# Shaping an antibody Fv against a DUF6593 protein from Tulasnellaceae

Target, a DUF6593 domain-containing protein: MSGFDPNTDLVLRWEFDPDEMRKLNIYMTHPGSQEPLKLYYFSTFERQSTYYRWNLITGRYENAGNIEWNTLRNIRLNMGLRSLSIDSMAWKNKNNSRSRRFKALNNVEYKWRPVDADPTNLECVTVSGKKFVALYTSADQTLRVNPRGHPILDDIVVLCLVHLWRRANNFDFQLPEGAEGSSAA

Starting Fv: VH: EVQLVESGGGVVQPGRSLRLSCAASGFTFSDHGMHWVRQAPGKGLEWVAVIWINGSNKYYADSVKGRFTISRDNSKSTLYLQMNNLRAEDTAVYYCARNARYTTGGVPRDSHYLDYWGQGTLVTVSS VL: QSVLTQPPSVSAAPGQKVTISCSGSSSDFEDKLVSWYQQLPGTAPKLLIYDNNKRPSGIPDRFSGSKSGTSATLGITGLQTGDEADYYCGTGDYFTRLYVFGGGTKLTVL

Modelled complex:
Amino acid sequence: MSGFDPNTDLVLRWEFDPDEMRKLNIYMTHPGSQEPLKLYYFSTFERQSTYYRWNLITGRYENAGNIEWNTLRNIRLNMGLRSLSIDSMAWKNKNNSRSRRFKALNNVEYKWRPVDADPTNLECVTVSGKKFVALYTSADQTLRVNPRGHPILDDIVVLCLVHLWRRANNFDFQLPEGAEGSSAA
Amino acid sequence: EVQLVESGGGVVQPGRSLRLSCAASGFTFSDHGMHWVRQAPGKGLEWVAVIWINGSNKYYADSVKGRFTISRDNSKSTLYLQMNNLRAEDTAVYYCARNARYTTGGVPRDSHYLDYWGQGTLVTVSS
Amino acid sequence: QSVLTQPPSVSAAPGQKVTISCSGSSSDFEDKLVSWYQQLPGTAPKLLIYDNNKRPSGIPDRFSGSKSGTSATLGITGLQTGDEADYYCGTGDYFTRLYVFGGGTKLTVL
């Protein structure tokens, strides 16, 4: 796949704007390189984000898509020529499931869920067989992506941001009592 | 304890300028967005402006846009409101108010409430 | 244009219950978090309810909040003469970062 090692996890460090988390840079780290590569960046104004991806072949940034933040519950993702709508009503689950499914570019179904041992972290797994695809670690703002996830990297990155943003607004993936976001003295 | 103390109010003529200050204590000032809210005599609360922790992220009510400037000095834990070209309609008690915790980093959280308020400072604009 | 509409006044006798409504005009009001502020005569406002229905430390449980659809409600039970005040709802916008207050409701305890 386009310049990624097919046998190693991809490690992406996320750098959020201090006031707007939908405005961020995502850096790829390389073994044997001193300079991290800015693989993605997002620009955001009110209800619109545009994201850009570094093309490893052309050596240029491409407008890779956009996010339409219509409401907290209704978000439209345009990734290349493909559109995906997120509607929290469609995610309702009678069994109180904490997993959120999506169908990626390769037509395979995956899901995001909080990590049971530390629900500040989010993981992406296959629906069938629950094989590891990606892990977002909140403590160091790092997304680790297994080679299984490399062909759908845009889906992984964009959906991870959407889930983190909605969590920050108390809409989904609620954190245990005592987490961040309360008034302090 | 959290305290917010406004100062700089007074009587001024229309067209003149005034600078309000709000001294903050009892919390990490740089971790919070800060607001100005005003209340004309006998009227309700009117939101005026906010400044976020990145001090260039500033937003204003339409009624004051272009005339008022919000700013902050984190080293002095002080919020400011520069009010230029004052009008009679700007006569009000001006409160500073703290936005509830605004977290950056791995678990960002937006807050939509003003958890602590100062006592207010009166600005009177009259000829 | 988020406009929050409150009744101008409500009244009730000591010991009784009263509710104060706050209606949002925008289609996204259902998703917004509403706060309530109490302003006693001659004093600064004080936070009473946040996140629709949560009380800060030190606010007695006879103050309650709820939100459904396009309307938020502040409830006060066991009314006391000291509850006579102006009450404001408020909300922020997730996208524009602006804040807005309702017009306020004067509570009279008769």

Binder residues are marked heavy or light and numbered sequentially along each chain; all others belong to the target. The structures and binding effects were model predictions, and experiments might disagree.

At the start, heavy CDR-H2 met the target loop at Pro18 and Asp19. Acidic light CDR-L1 side chains paired with Arg47 and Arg73. In CDR-L3, light Tyr94 lay against Leu72 and Asn169, light Phe95 against a patch including Trp69 and Trp165, and light Arg97 paired with Glu20.

## Step 1

Where isoleucine went in place of heavy Thr104 and aspartate in place of heavy Gly105, predicted affinity was roughly preserved. These CDR-H3 positions, previously without steady partners, now rested against Leu175 and Thr120 respectively. Extra contact brought no clear benefit, and the starting design remained the current lead.

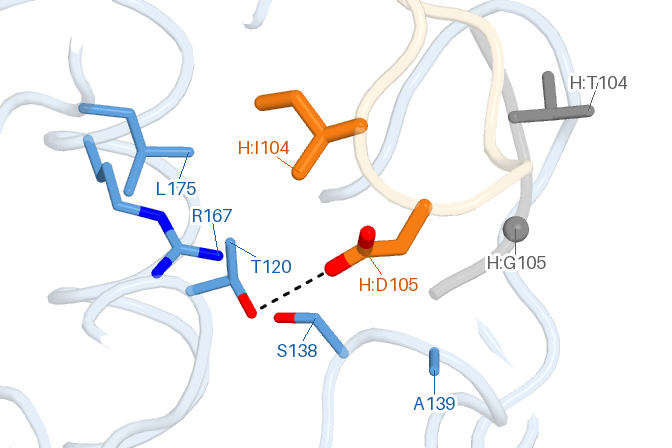
Heavy Ile104 and Asp105 (orange), with the old residues overlaid (gray), near target Thr120 and Leu175 (blue). In every panel, a dashed line is a polar contact in that particular model; the text goes by what most predictions agree on, which may be fewer bonds.

## Step 2

Benchmarked against the current lead, the variant with valine in place of heavy Arg101 and aspartate in place of light Glu30 ranked far lower for predicted binding. The arginine had grazed Glu180 through Ser183, and the glutamate had paired with Arg73. No reliable pose emerged to explain the loss, and both replacements were dropped.

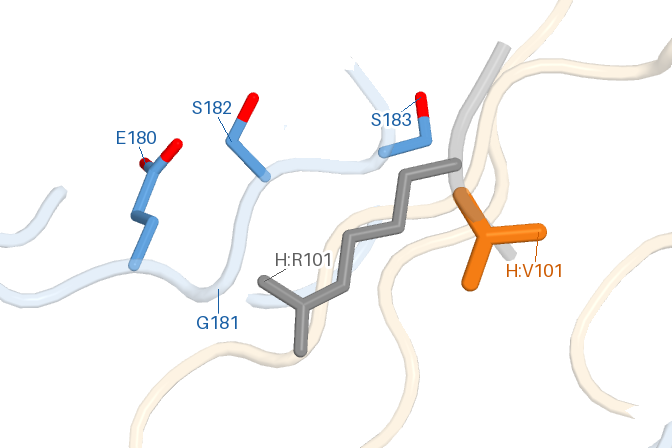
Valine in place of heavy Arg101, with target Glu180 through Ser183.

## Step 3

With proline in place of heavy Asn57, isoleucine in place of heavy Pro108 and histidine in place of light Phe95, predicted affinity decreased sharply. The original residues had, respectively, hydrogen-bonded to Asp19, brushed Met21 and covered the tryptophan patch. Losing a polar partner or hydrophobic cover may have hurt, but the discarded variant could not be placed with confidence.

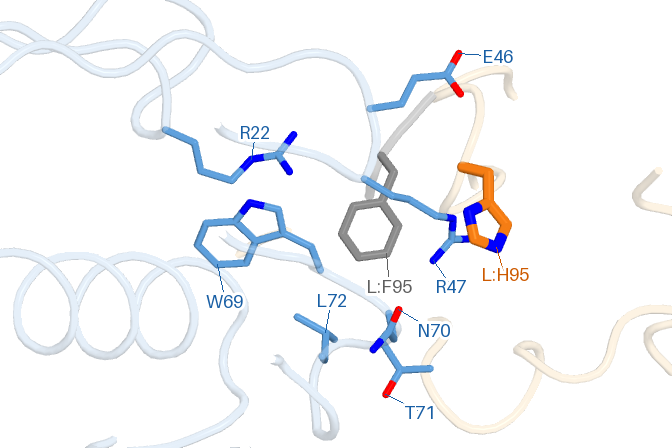
Histidine in place of light Phe95, overlaid on the earlier pose, with target Glu46, Arg47 and Trp69.

## Step 4

Carrying arginine in place of heavy Asp110 and histidine in place of light Leu33, the modelled complex appeared more stable than the current lead. Neither old residue had a steady partner. The CDR-H3 arginine lay against Ala168, their backbones hydrogen-bonded, while the CDR-L1 histidine met Asn170, plausibly a suitable neighbour for a polar ring. Heavy Thr104 also reached Leu175. Both replacements were kept.

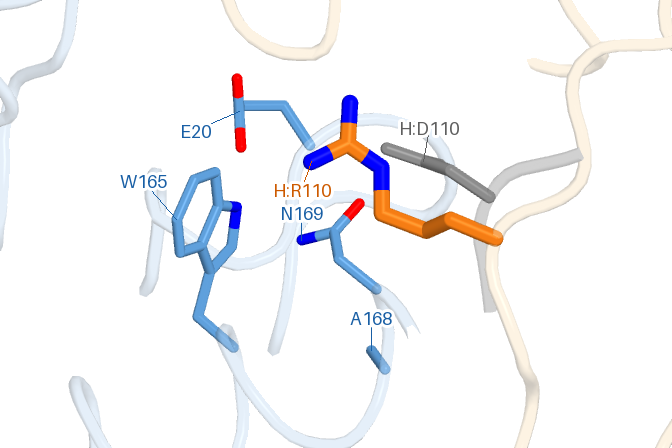
Arginine in place of heavy Asp110, with target Ala168 and Asn169.

## Step 5

The binder bearing serine in place of light Asp93 and lysine in place of light Thr96 was predicted to underperform the current lead badly. In CDR-L3, the aspartate had skimmed Arg47 and the threonine had leaned on Glu46. Added positive charge near Arg47 may have been unfavourable, though no dependable pose supported this. Neither was kept.

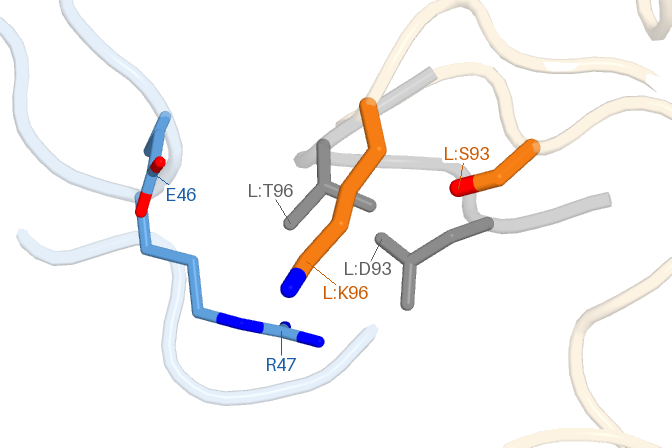
Light Ser93 and Lys96 replacements, with target Glu46 and Arg47.

## Step 6

The variant with asparagine in place of heavy Arg101 and isoleucine in place of heavy Pro108 was predicted to bind more tightly, becoming the current lead. The proline had only grazed Ala168; in a shifted pose, isoleucine nestled against hydrophobic Phe16 and Met21. This seemed the likelier source of the gain, since the asparagine had no steady contact, but neither replacement was tested alone. Heavy Arg110 also bonded to the Pro18 backbone, while heavy Thr104 left Leu175.

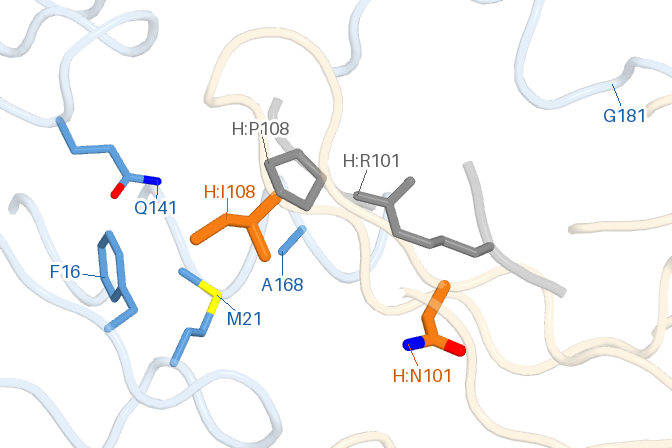
Heavy Ile108 and Asn101 replacements, with target Phe16, Met21 and Gly181.

## Step 7

Where serine went in place of heavy Tyr116, isoleucine in place of light Tyr94 and asparagine in place of light Phe95, predicted affinity held about level. Heavy position 116 stayed out of contact. The isoleucine kept Leu72 and Asn169 and added Trp165; the asparagine gave up both tryptophans but hydrogen-bonded to Arg22. These gains perhaps offset the losses, which included light Asp31's bonds to Thr71 and Arg73. The current lead stood.

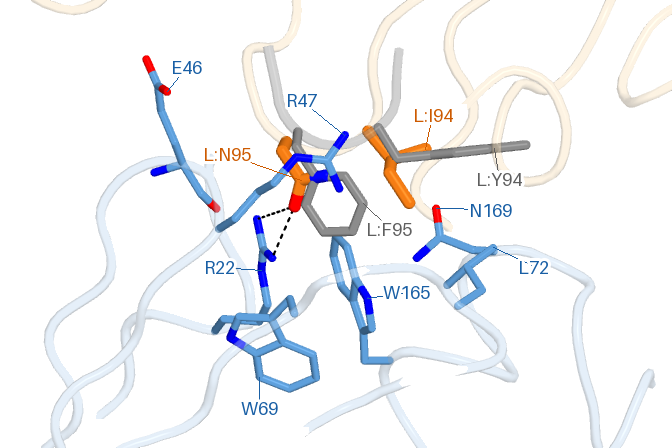
Light Ile94 and Asn95 replacements, with target Arg22, Leu72 and Trp165.

## Step 8

Against the current lead, a variant with leucine in place of heavy Gly106, valine in place of heavy Ile108 and histidine in place of heavy Tyr116 ranked far lower for predicted binding and was dropped. The pose shifted, and leucine met Ala139 without glycine's backbone bond to Gln141. Valine, one carbon smaller than isoleucine, lost Phe16 and Met21, suggesting that reach mattered there. The histidine made no steady contact.

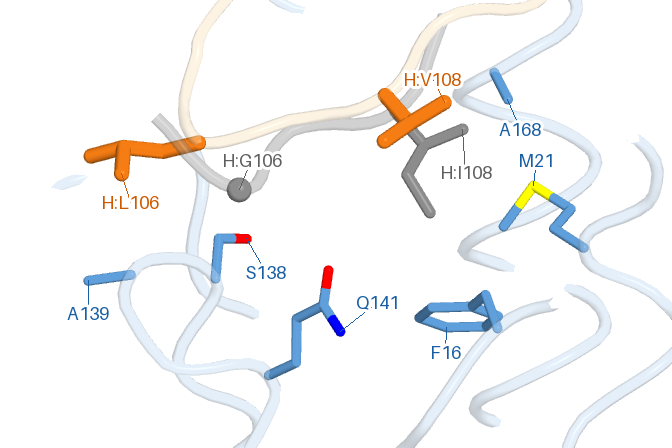
Heavy Leu106 and Val108 replacements, with target Phe16, Met21, Ala139 and Gln141.

## Step 9

With lysine in place of heavy Arg110, aspartate in place of light Glu30 and arginine in place of light Lys54, computed affinity decreased. The new lysine still held Ala168, and the light replacements formed salt bridges with Arg73 and Glu177 respectively. Losses elsewhere may have outweighed these: heavy Ile53, Gly106 and Arg109 gave up interactions with Pro18, Gln141 and Glu180. Nothing was carried forward.

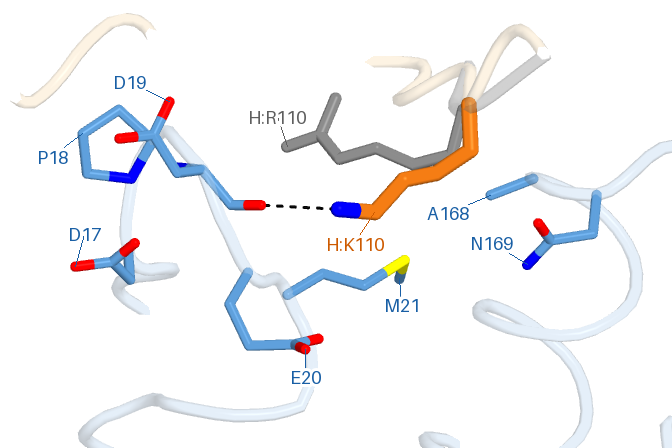
Lysine in place of heavy Arg110, with target Asp19, Ala168 and Asn169.

## Step 10

Carrying proline in place of heavy Ile108 and leucine in place of light His33, the modelled complex appeared much less stable. Both were reversions to starting residues. Leucine still touched Asn170, but proline merely brushed Phe16 and Met21, and the shifted pose separated heavy Val107 from Thr120. Looser CDR-H3 packing was a plausible cause, and the current lead was retained.

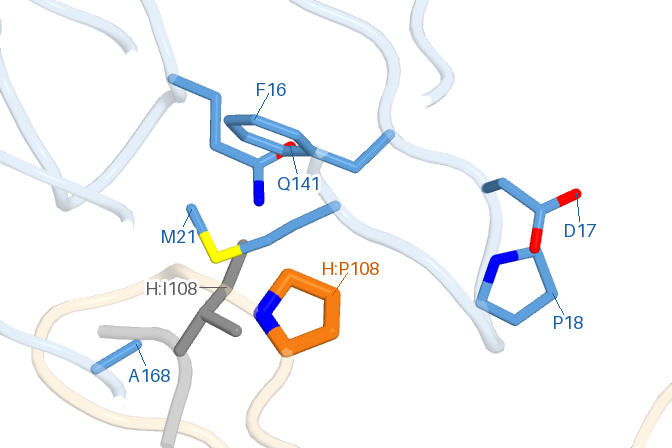
Proline in place of heavy Ile108, with target Phe16 and Met21.

## Step 11

The binder bearing threonine in place of heavy Ser111, tyrosine in place of light Asp31 and glutamate in place of light His33 underperformed in the predictions and was set aside. Tyrosine lay against Leu72, Arg73 and Phe171 but lacked aspartate's hydrogen bond to Thr71 and salt bridge to Arg73, possibly a poor trade. Glutamate hydrogen-bonded to Asn170, where histidine had rested, and threonine lost serine's faint touch on Ala168.

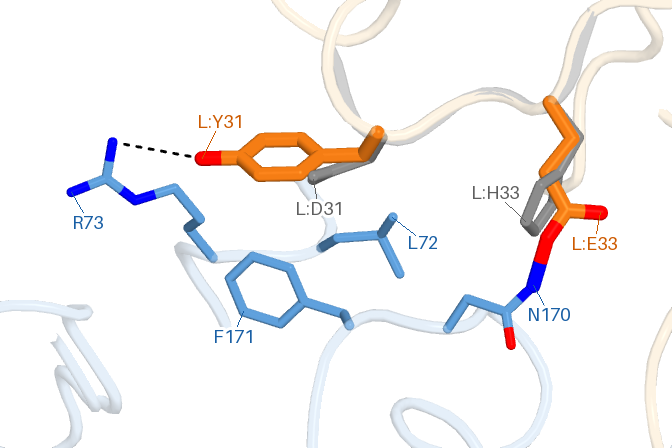
Light Tyr31 and Glu33 replacements, old binder overlaid, with target Arg73, Asn170 and Phe171.

## Step 12

The variant with valine in place of heavy Ile53 and proline in place of heavy Leu114 was predicted to bind more tightly and became the current lead. In CDR-H2, valine preserved the contacts with Pro18 and Asp19, while heavy position 114 stayed off the target, so local contacts did not explain the gain. Proline may have constrained CDR-H3. The pose shifted, bringing heavy Arg110 and light His33 onto Asn169, although bonds from heavy Arg110 to Pro18 and light Asp31 to Thr71 and Arg73 were lost.

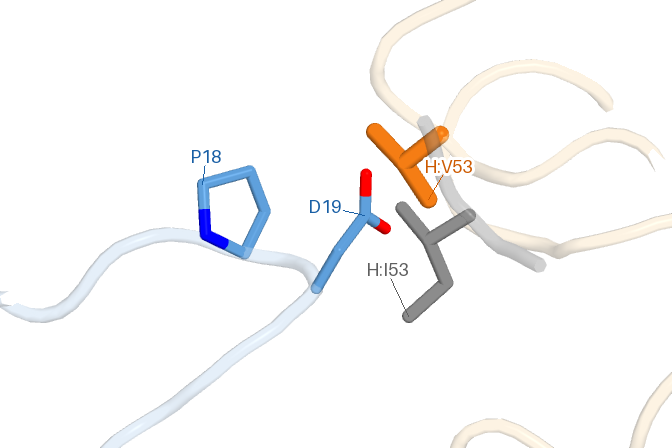
Valine in place of heavy Ile53, with target Pro18 and Asp19.

## Step 13

Where glycine went in place of both heavy Trp52 and light His33, and proline in place of heavy Tyr102, predicted affinity fell. The tryptophan had rested on Asp19 and the histidine on Asn169 and Asn170; glycine, lacking a side chain, probably left those surfaces poorly covered. Proline only grazed Ser182, and heavy Arg109 lost its salt bridge to Glu180. The variant was dropped.

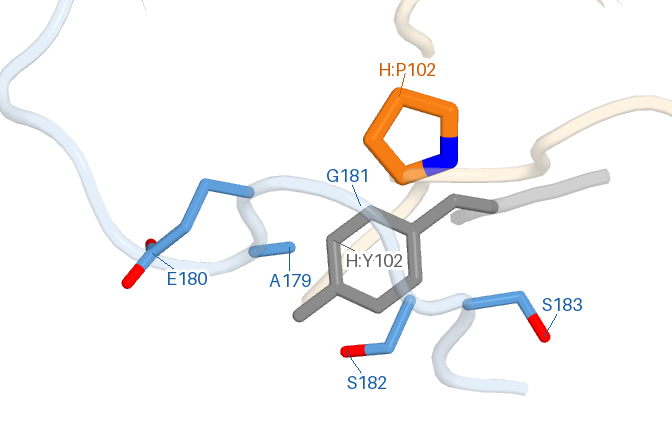
Proline in place of heavy Tyr102, with target Ala179 through Ser183.

## Step 14

Benchmarked against the current lead, the variant with valine in place of light Tyr50 and glutamine in place of light Lys54 ranked far lower for predicted binding. Neither position engaged the target firmly, before or after. The framework tyrosine may have supported nearby loops, since light His33 lost its packing against Asn169 and light Tyr94 its hydrogen bond to Trp165. Neither replacement was kept.

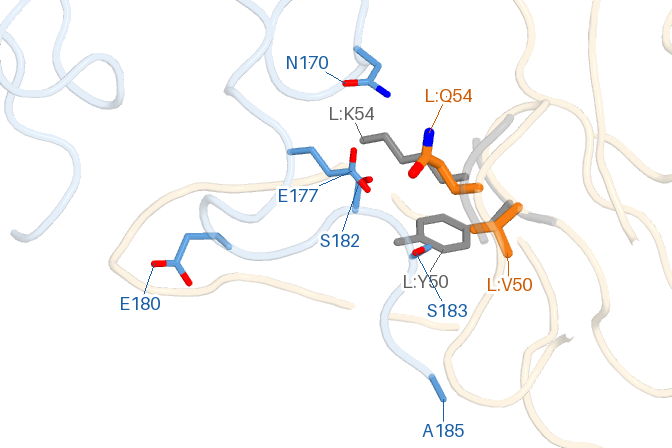
Light Val50 and Gln54 replacements, with target Asn170, Glu177 and Glu180.

## Step 15

With proline in place of heavy Gly106, serine in place of light Glu30 and tryptophan in place of light Tyr94, computed affinity decreased steeply. Proline met Ser138 and Ala139 instead of bonding to Gln141, and serine reduced a salt bridge with Arg73 to a hydrogen bond. Tryptophan, lacking tyrosine's hydroxyl, lost the bonds to Glu20 and Trp165 and lay on Leu72 and Asn169. Any of these could have contributed, and all were discarded.

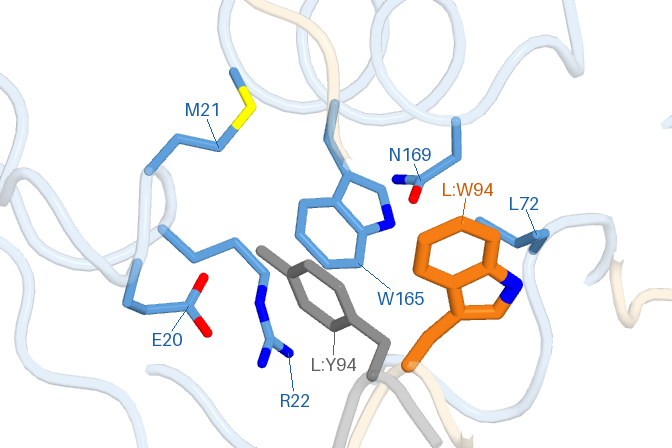
Tryptophan in place of light Tyr94, with target Glu20, Leu72, Trp165 and Asn169.

## Step 16

Carrying valine in place of heavy Thr104 and lysine in place of heavy Arg110, the modelled complex appeared far less stable. Valine lost only a glancing contact with Glu180. Lysine kept the backbone bond to Ala168 but left Asn169 for the Pro18 backbone, and heavy Gly106 released Gln141. Together with step 9, this suggested that arginine's broad guanidinium group offered more than charge alone. The current lead stood.

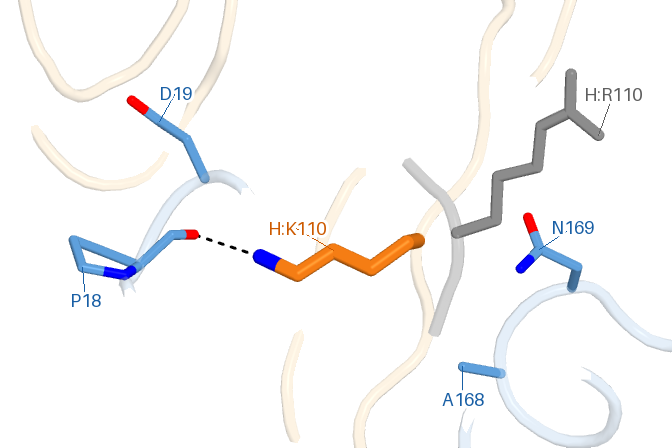
Lysine in place of heavy Arg110, with target Pro18, Ala168 and Asn169.

## Step 17

The binder bearing serine in place of both heavy Gly26 and heavy Gly55, and arginine in place of heavy Gly105, was predicted to outperform the current lead. The serines, in CDR-H1 and CDR-H2, made no steady contact. Where glycine had skimmed Ser138 and Ala139, arginine bonded backbone to backbone with Ala139, while heavy Gly106 lost its bond to Gln141. Replacing flexible glycines may also have steadied the loops. All three were kept, their separate effects unresolved.

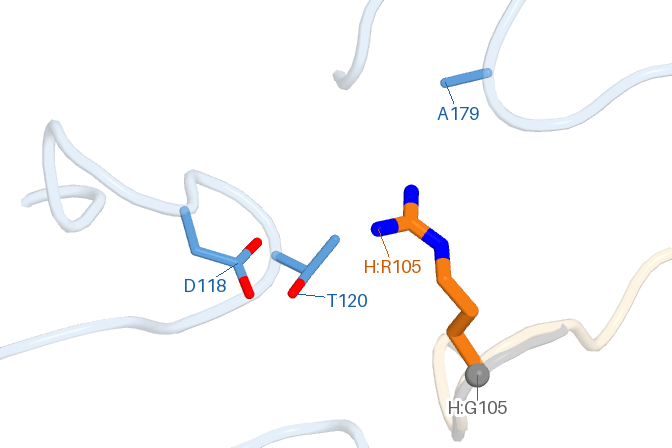
Arginine in place of heavy Gly105, with target Asp118, Thr120 and Ala179.

## The final design and what the predictions favored

Step 17 gave the best design, with a confidently modelled interface and predicted binding far better than at the start.

Final Fv: VH: EVQLVESGGGVVQPGRSLRLSCAASSFTFSDHGMHWVRQAPGKGLEWVAVIWVNSSNKYYADSVKGRFTISRDNSKSTLYLQMNNLRAEDTAVYYCARNANYTTRGVIRRSHYPDYWGQGTLVTVSS VL: QSVLTQPPSVSAAPGQKVTISCSGSSSDFEDKHVSWYQQLPGTAPKLLIYDNNKRPSGIPDRFSGSKSGTSATLGITGLQTGDEADYYCGTGDYFTRLYVFGGGTKLTVL

It carried heavy Ser26, Val53, Ser55, Asn101, Arg105, Ile108, Arg110 and Pro114, plus light His33.

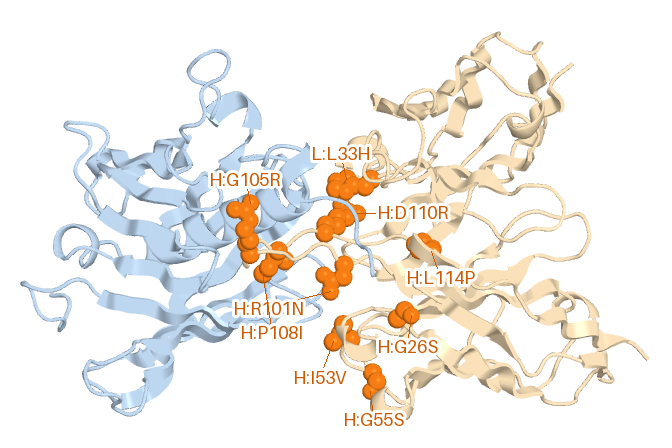
The final complex, with the target pale blue, the binder pale orange and the changed side chains as orange spheres.

In CDR-H3, the predictions favored hydrophobic side chains beside basic ones: heavy Val107 on Thr120 and Leu175, heavy Ile108 on Phe16 and Met21, heavy Arg109 paired with Glu180, and heavy Arg110 holding Ala168 and Asn169. CDR-H2 gripped Pro18 and Asp19 through packing by heavy Trp52 and Val53 and hydrogen bonds that included heavy Asn54 and Asn57.

On the light chain, they favored acidic residues at positions 28, 30 and 31 facing Arg47 and Arg73, histidine at 33 against Asn169, tyrosine at 94 bonding to Glu20 and Trp165, and arginine at 97 paired with Glu20. Light Phe95 covered the tryptophan patch, although a variant with light Ile94 and Asn95 did about as well.

Disfavored variants included those with proline or valine at heavy 108, lysine at heavy 110, leucine or proline at heavy 106, or the ring removed at heavy 52, light 33 or light 50. Each came with other replacements, so these cautions remained inferences. Overall, the predictions rewarded a good fit across several loops more reliably than any added salt bridge.